# Shaping a minibinder against a CopG family protein

The target was a ribbon-helix-helix protein of the CopG family from Sphingomonas, and the sequence used may represent just one of its domains.

Target sequence: MYYLAFVYDYPGGFGFVAPDVEGFTAHVETDDFSAAVSEARKVLAAHLTALLDAGGQLPRARSIKDLVAQPDLRPDFEEAITTVMLPALVSSGRTKRVNISLDENTIQLIDQAARERGLTRSAYVAEAAREFV

The site spanned several strands, together with neighbouring loops and helices, and presented a mixture of aromatic, aliphatic and acidic side chains. The binder was a 70-residue minibinder with two helices.

Starting sequence: MRERAERFLRVLRRRFERLQAKLADFVAEVAASGPPPGDGREDRNTLRAMVFALESLRENLAPLIEVLAQ

Computed backbone of the complex, before any changes:
Amino acid sequence: MYYLAFVYDYPGGFGFVAPDVEGFTAHVETDDFSAAVSEARKVLAAHLTALLDAGGQLPRARSIKDLVAQPDLRPDFEEAITTVMLPALVSSGRTKRVNISLDENTIQLIDQAARERGLTRSAYVAEAAREFV
Amino acid sequence: MRERAERFLRVLRRRFERLQAKLADFVAEVAASGPPPGDGREDRNTLRAMVFALESLRENLAPLIEVLAQ
Repeated sequence: MYYLAFVYDYPGGFGFVAPDVEGFTAHVETDDFSAAVSEARKVLAAHLTALLDAGGQLPRARSIKDLVAQPDLRPDFEEAITTVMLPALVSSGRTKRVNISLDENTIQLIDQAARERGLTRSAYVAEAAREFV
Repeated sequence: MRERAERFLRVLRRRFERLQAKLADFVAEVAASGPPPGDGREDRNTLRAMVFALESLRENLAPLIEVLAQ
């Protein structure tokens, strides 16, 4: 599930809001847009995790067709420099043991990447999955 | 720098005001309704989520306001 985010100019970087995730915002001081989106994704993940911990539920993600039709969002579509889609990433705080089957060359790449980062296989896989979504 | 910060601050302020209005409407609706079925957990969770959203937005506004005050 993905939420649409409006992207705005911000001194030294970019500002983000998501109409369907009330209270979420991020401001990232960089001129690297890809890095700014990556950081906004992490901020959203932390926000959604904290929302669930506070007893809330994941907000409904409206389609872009529905959002464009909302009169109260017209200023945001007009003022934003662009939009991006941010994934709904949350952590339960609990781990479960799972078994998966992968190509042996893929397992070697995973283990090499985990070693290079000082991570366990499990930690690397979890981090990589969050970054790729 | 000042003009772009002011634009983003206006966006955030607009969202903050909208959320405050939604909270006020929710509180008024709850007050006008009879006792909820069950223990009221659903209303409490909704209230917590709205308060969480307001607190999150306020925390992000504070650094931006500091920049503009300089």

All structures and outcomes here came from computational prediction, and none was measured in an experiment. Each design was made from the best one so far, called the incumbent, and compared with it. Changes always refer to binder residues.

## 1. V11S, R18K and A53S

Together, V11S, R18K and A53S greatly improved predicted binding. The starting binder could not be placed reliably on the target, so there were no earlier contacts to compare. Now Ser11, in the first helix, hydrogen-bonded to the target's Tyr8 and Asp76, while Lys18 formed a salt bridge with target Asp72. In the second helix, Ser53 hydrogen-bonded to the backbone of target Glu22.

Serine offers a hydroxyl that valine and alanine lack, which may have helped settle the binder, although no single change could be credited. This design became the incumbent.

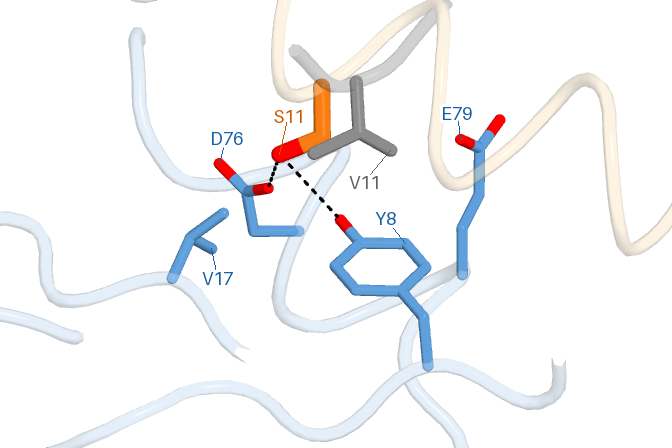
V11S is shown with the old side chain in gray, the new one in orange, and target Tyr8, Val17, Asp76 and Glu79 in blue. Throughout, dashed lines are the polar contacts of just the one model drawn; the text follows the consensus of the predictions, so the two can differ.

## 2. F26K and L64F

With F26K and L64F, predicted binding was essentially unchanged. Binder position 26 had no lasting contact with the target as either residue. In the second helix, Leu64 had rested against target Tyr10, and the larger Phe64 reached His27 as well. The binder's Arg4 also met Tyr10. Either these additions were worth little or F26K offset them. Neither change was kept.

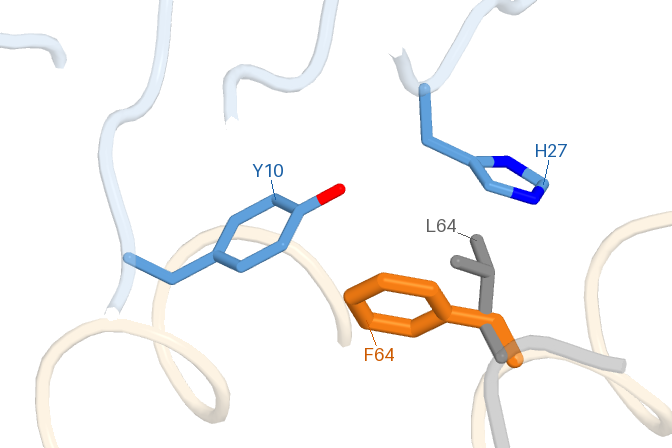
L64F is shown beside target Tyr10 and His27.

## 3. R2D and L64F

Pairing R2D with L64F made the modelled interaction stronger. Arg2, near the binder's N-terminus, had lacked a steady partner, whereas Asp2 lay against target Pro11. Phe64 again bridged target Tyr10 and His27. Elsewhere, binder Arg4 gained contact with target Tyr10 and Pro11, and binder Phe8 with target Phe16.

The contrast with design 2 suggested that R2D helped seat the start of the first helix, or that F26K had masked a benefit from Phe64. Both changes were carried forward.

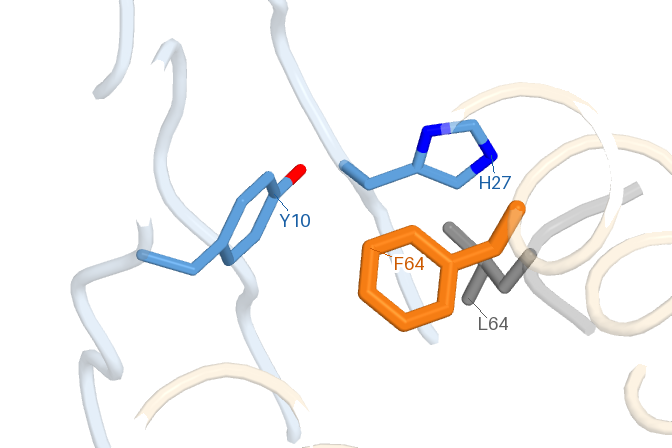
Target Tyr10 and His27 appear in this close-up of L64F.

## 4. F52W and L57I

F52W and L57I were predicted to weaken binding. In the second helix, Trp52 covered the same target residues as Phe52 had: His47, Ala50, Leu51 and Ala54. Ile57 stayed against target Gly23 but lost leucine's contact with Thr25.

The bigger ring found no new partner and may have fitted this largely hydrophobic patch less well, but the lost Thr25 contact was another possible cause. The incumbent stood.

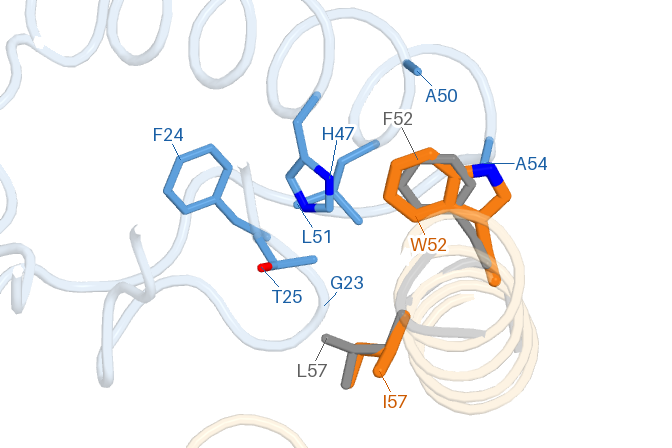
F52W and L57I are shown with target Gly23, Thr25, His47, Ala50, Leu51 and Ala54.

## 5. S53H, F64K and V67K

The modelled interaction got much weaker with S53H, F64K and V67K. Ser53 had only grazed target Gly23 and Leu51; His53 pressed against both and hydrogen-bonded to the Gly23 backbone. Lys64 still lay along target Tyr10 and His27, but Lys67 lost valine's contact with target Glu29. Binder Ala5 and Ser56 gained contacts, while Arg4 parted from target Tyr10 and Phe8 from target Phe16.

New contacts evidently did not guarantee a better design. Replacing hydrophobic side chains with lysines may have been costly, or histidine may have crowded the target loop. All three changes were discarded.

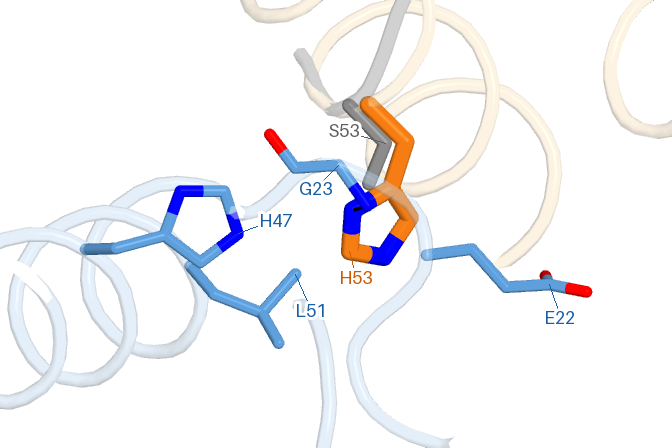
S53H is shown among target Glu22, Gly23, His47 and Leu51.

## 6. R4H and L19D

Predicted binding was reduced by R4H and L19D. His4 replaced arginine's salt bridge to target Asp9 with a hydrogen bond and no longer reached Pro11. Further along the first helix, Leu19 had leaned on target Glu22, and Asp19 put a negative charge beside that acid. Binder Phe8 exchanged target Phe16 for Val17 and His27, and Ser11 made a hydrogen bond to target Tyr8.

Both changes plausibly worsened the electrostatics, one by removing an attraction and the other by adding a repulsion. Neither was retained.

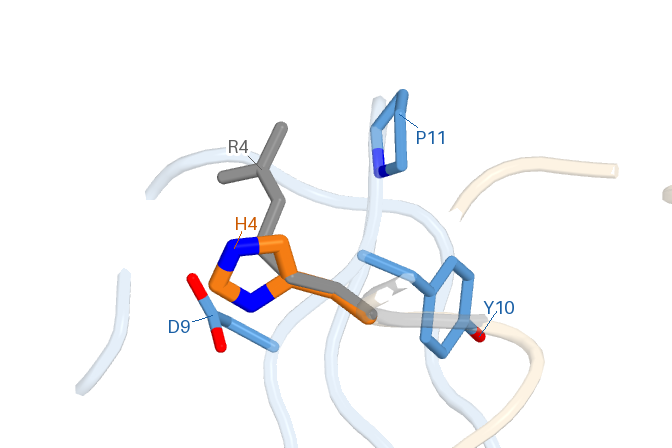
R4H is shown next to target Asp9, Tyr10 and Pro11.

## 7. L12M and V67L

L12M and V67L improved predicted binding. Met12 sat against target Thr25 as leucine had, and Leu67 touched target Glu29 more lightly than valine had, so the direct contacts did not explain the gain. Nearby, binder Phe8 reached target His27 and Ser11 hydrogen-bonded to target Tyr8, perhaps reflecting a small adjustment of the first helix. This design took over as the incumbent.

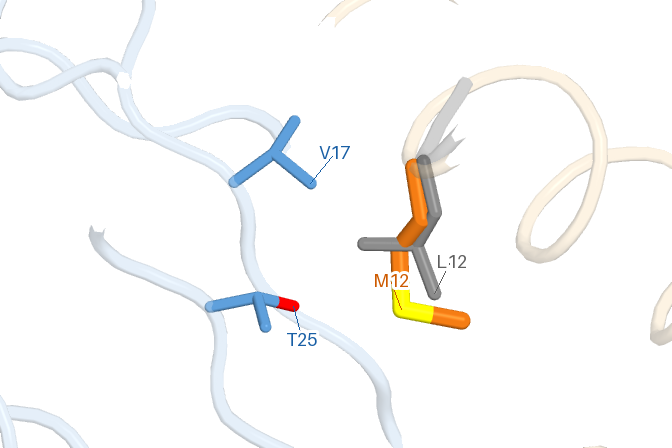
L12M is shown with target Val17 and Thr25.

## 8. R7S and S11D

After R7S and S11D, predicted binding was sharply reduced. The binder no longer had a dependable modelled position. In the incumbent, Arg7 had lain against target Tyr8 and Glu79, and Ser11 had hydrogen-bonded to Tyr8 and Asp76.

Removing a positive charge and adding a negative one probably suited this acidic region poorly, though the two effects could not be separated. The changes were dropped.

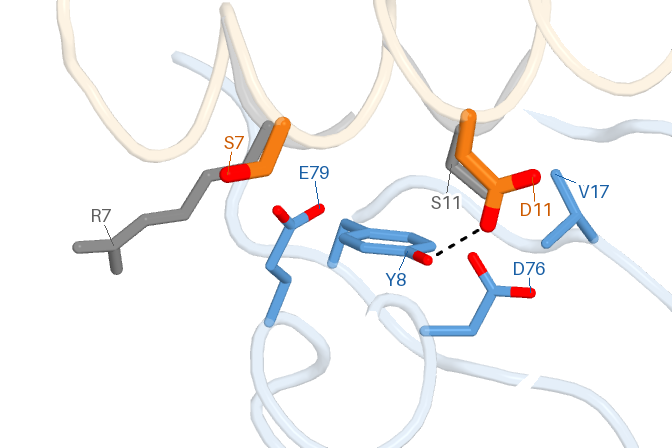
S11D and R7S are shown near target Tyr8, Val17, Asp76 and Glu79.

## 9. L57I and L68M

The combination of L57I and L68M was predicted to strengthen binding. Leu57 had touched only target Gly23 in this incumbent, and Ile57 added Thr25. Met68 reached target Tyr10, where Leu68 had made no consistent contact, and binder Asn60 gained a hydrogen bond to Thr25.

In design 4, the same L57I change had accompanied the loss of Thr25, so its packing appeared to depend on the surrounding sequence. Methionine's long, flexible side chain may also have helped here. Both changes joined the incumbent.

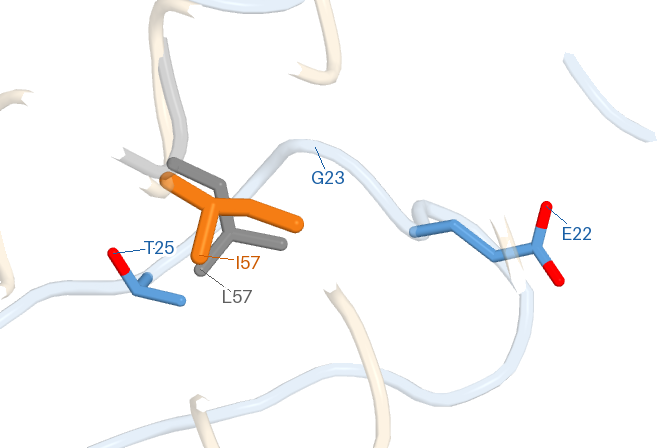
L57I is shown alongside target Glu22, Gly23 and Thr25.

## 10. S11Y and K18F

S11Y and K18F made the modelled interaction far weaker. No reliable arrangement of the complex remained. Ser11 had supplied hydrogen bonds to target Tyr8 and Asp76, and Lys18 a salt bridge to target Asp72, despite lying near the target's positive Arg62.

Tyrosine was possibly too bulky for serine's place, and phenylalanine cannot form a salt bridge. As in design 8, Ser11 was replaced along with a basic residue, leaving its own importance uncertain. The incumbent was retained.

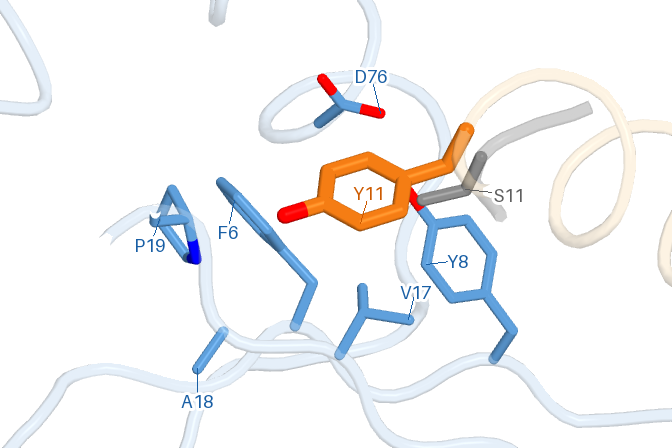
S11Y is shown with target Phe6, Tyr8, Val17, Pro19 and Asp76.

## 11. R15H and P63E

The modelled interaction got stronger with R15H and P63E. Arg15 had formed a salt bridge with target Asp76. His15 held that partner through a hydrogen bond and also nestled against target Val17 and Pro19. Glu63 met target His27, which Pro63 had not engaged. Binder Ser53 and Ser56 gained hydrogen bonds to the backbones of target Glu22 and Gly23, respectively, while Phe8 left target Phe16.

Histidine's compact, polar ring may have suited this mixed surface, and removing proline may have steadied the second helix. Both changes were kept.

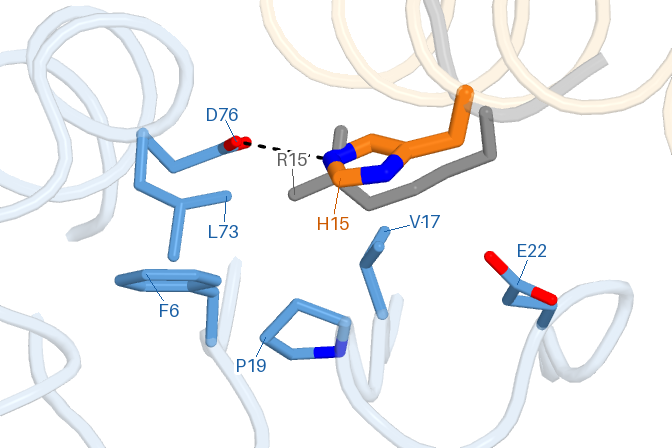
R15H is shown among target Val17, Pro19, Leu73 and Asp76.

## 12. P37G, R44A and S56A

P37G, R44A and S56A left predicted binding about the same. Binder positions 37, in the loop, and 44, in the second helix, had no persistent target partner before or after. Ala56 lost serine's hydrogen bond to the backbone of target Gly23 and merely brushed Gly23 and His47. That bond therefore seemed dispensable, unless the other changes compensated. The incumbent stayed.

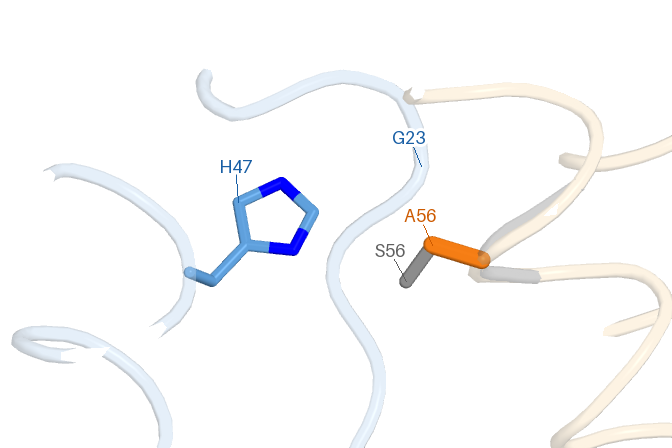
S56A is shown with target Gly23 and His47.

## 13. E17D and G34D

E17D and G34D made no appreciable difference to predicted binding. Neither binder position 17, in the first helix, nor 34, in the loop, engaged the target in either form, which probably explained why the changes were tolerated. They were not carried forward.

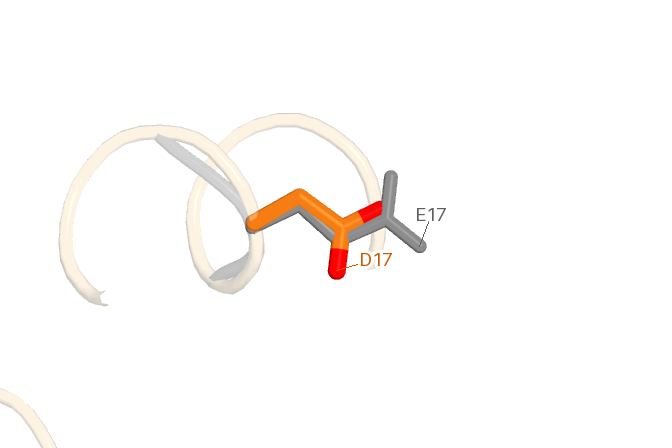
E17D is shown with no target residue close enough to be drawn.

## 14. L19Y and F52S

L19Y with F52S was predicted to weaken binding greatly. Tyr19 remained against target Glu22, as leucine had been. Ser52, however, lost phenylalanine's whole patch of target His47, Ala50, Leu51 and Ala54. Binder Asn45 also separated from target Gly55, and Arg48 lost its hydrogen bond to the Ala54 backbone.

These losses suggested that Phe52 anchored this stretch of the second helix, although a cost from Tyr19 could not be excluded. The design was set aside.

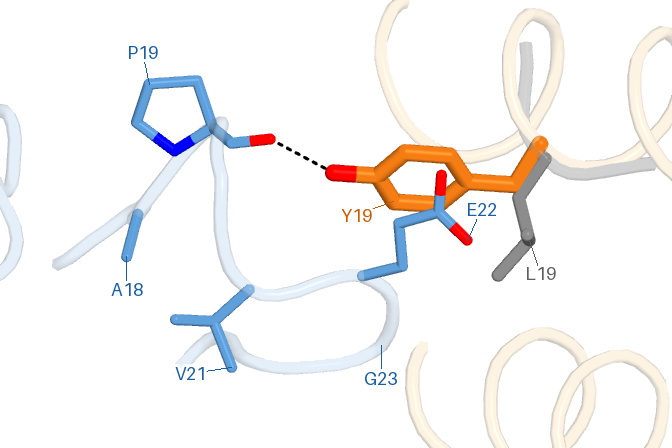
L19Y is shown near target Pro19, Val21, Glu22 and Gly23.

## 15. L19M and F64Q

With L19M and F64Q, predicted binding was reduced. Met19 kept contact with target Glu22 and added Gly23, but Gln64 only skimmed target Tyr10 and His27, where phenylalanine had packed. Binder Ala5 gained contact with Tyr10, while Leu67 lost target Glu29.

Like design 5, this was consistent with a preference for a hydrophobic residue at binder position 64, though neither design isolated that change. The incumbent remained.

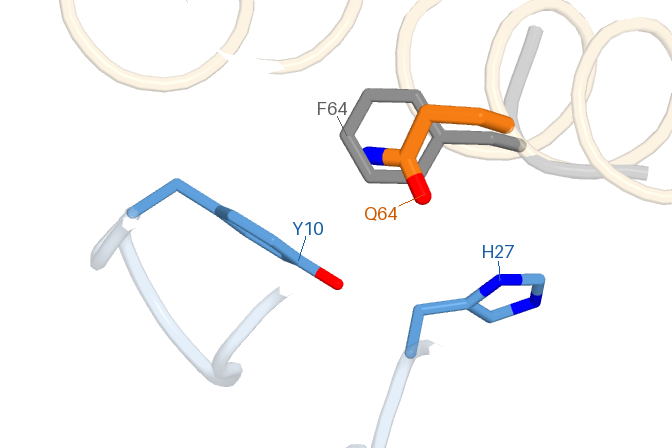
F64Q is shown beside target Tyr10 and His27.

## 16. H15N and A49Q

H15N and A49Q weakened the modelled interaction. Asn15 made only glancing contact with target Val17 and Ala18, losing histidine's packing and its hydrogen bond to Asp76. Gln49 met target Leu51 and Gly56 more fully than alanine had, and binder Phe8 regained target Phe16. However, Phe52 lost target Ala54, and Ser56 its bond to target Gly23.

Asparagine may have been too small to replace the ring, or glutamine may have nudged the second helix away. Neither change was adopted.

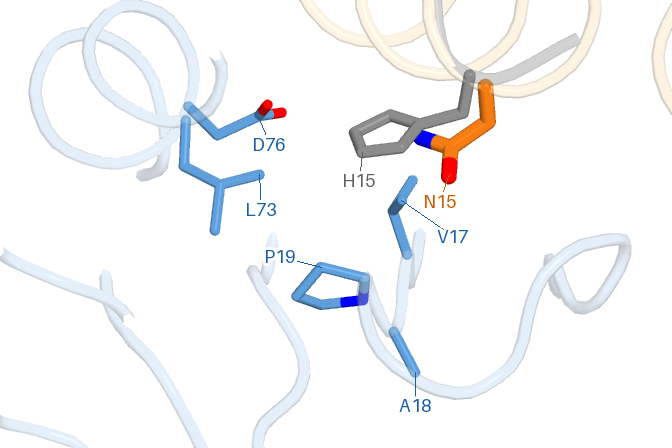
H15N is shown with target Val17, Ala18, Pro19, Leu73 and Asp76.

## 17. R13Q, P36S and S56A

Predicted binding held roughly level with R13Q, P36S and S56A. Binder positions 13 and 36 had no regular contact with the target before or after. Ala56 again gave up the hydrogen bond to target Gly23, and binder Arg48 lost its bond to target Ala54. Echoing design 12, the result suggested that the Ser56 hydroxyl contributed little. The incumbent was kept.

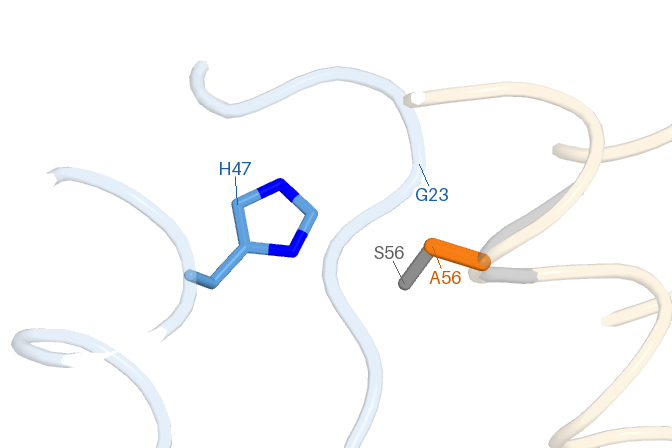
Target Gly23 and His47 appear in this close-up of S56A.

## The final design

Design 11 was the best overall, carrying R2D, V11S, L12M, R15H, R18K, A53S, L57I, P63E, L64F, V67L and L68M. Its predicted binding was greatly improved over the start, and its interface was modelled with confidence.

Final sequence: MDERAERFLRSMRRHFEKLQAKLADFVAEVAASGPPPGDGREDRNTLRAMVFSLESIRENLAEFIELMAQ

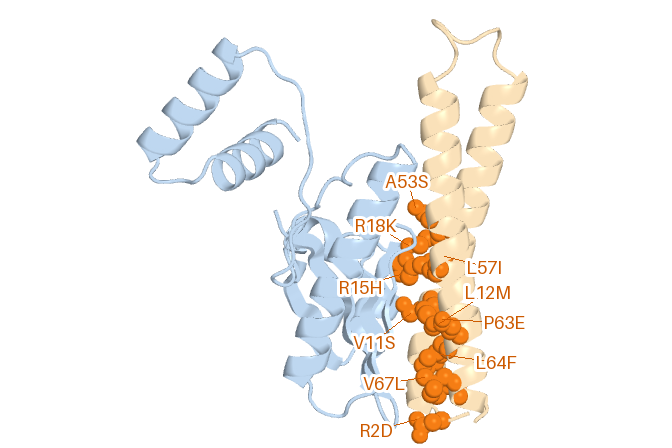
The whole final complex is shown with the target in pale blue, the binder in pale orange, and side chains that differ from the start as orange spheres.

## What this target wants from a binder

Along the first helix, the predictions favored basic side chains facing the target's acids: binder Arg4, Arg10, Arg14, Lys18 and Lys22 paired with target Asp9, Glu79, Asp76, Asp72 and Glu22, respectively, and Arg7 lay beside Glu79. Among them, a small hydrogen-bonding serine at position 11 and a histidine ring at 15 suited the surface around target Asp76, while binder Phe8 and Met12 covered the strands.

Along the second helix, they favored hydrophobic packing: Phe52 on the helical patch around target Leu51, Ile57 by target Gly23 and Thr25, Phe64 against target Tyr10 and His27, and Met68 beside Tyr10. Changes away from the interface, in designs that otherwise lost at most the Ser56 hydroxyl, made little predicted difference.

The predictions disfavored designs with an acid at binder position 11 or 19, a bulky ring at 11, asparagine at 15, or no positive charge at 4, 7 or 18. The same held for serine or tryptophan at 52 and lysine or glutamine at 64. Because every design combined changes, these preferences remain inferences about the individual positions.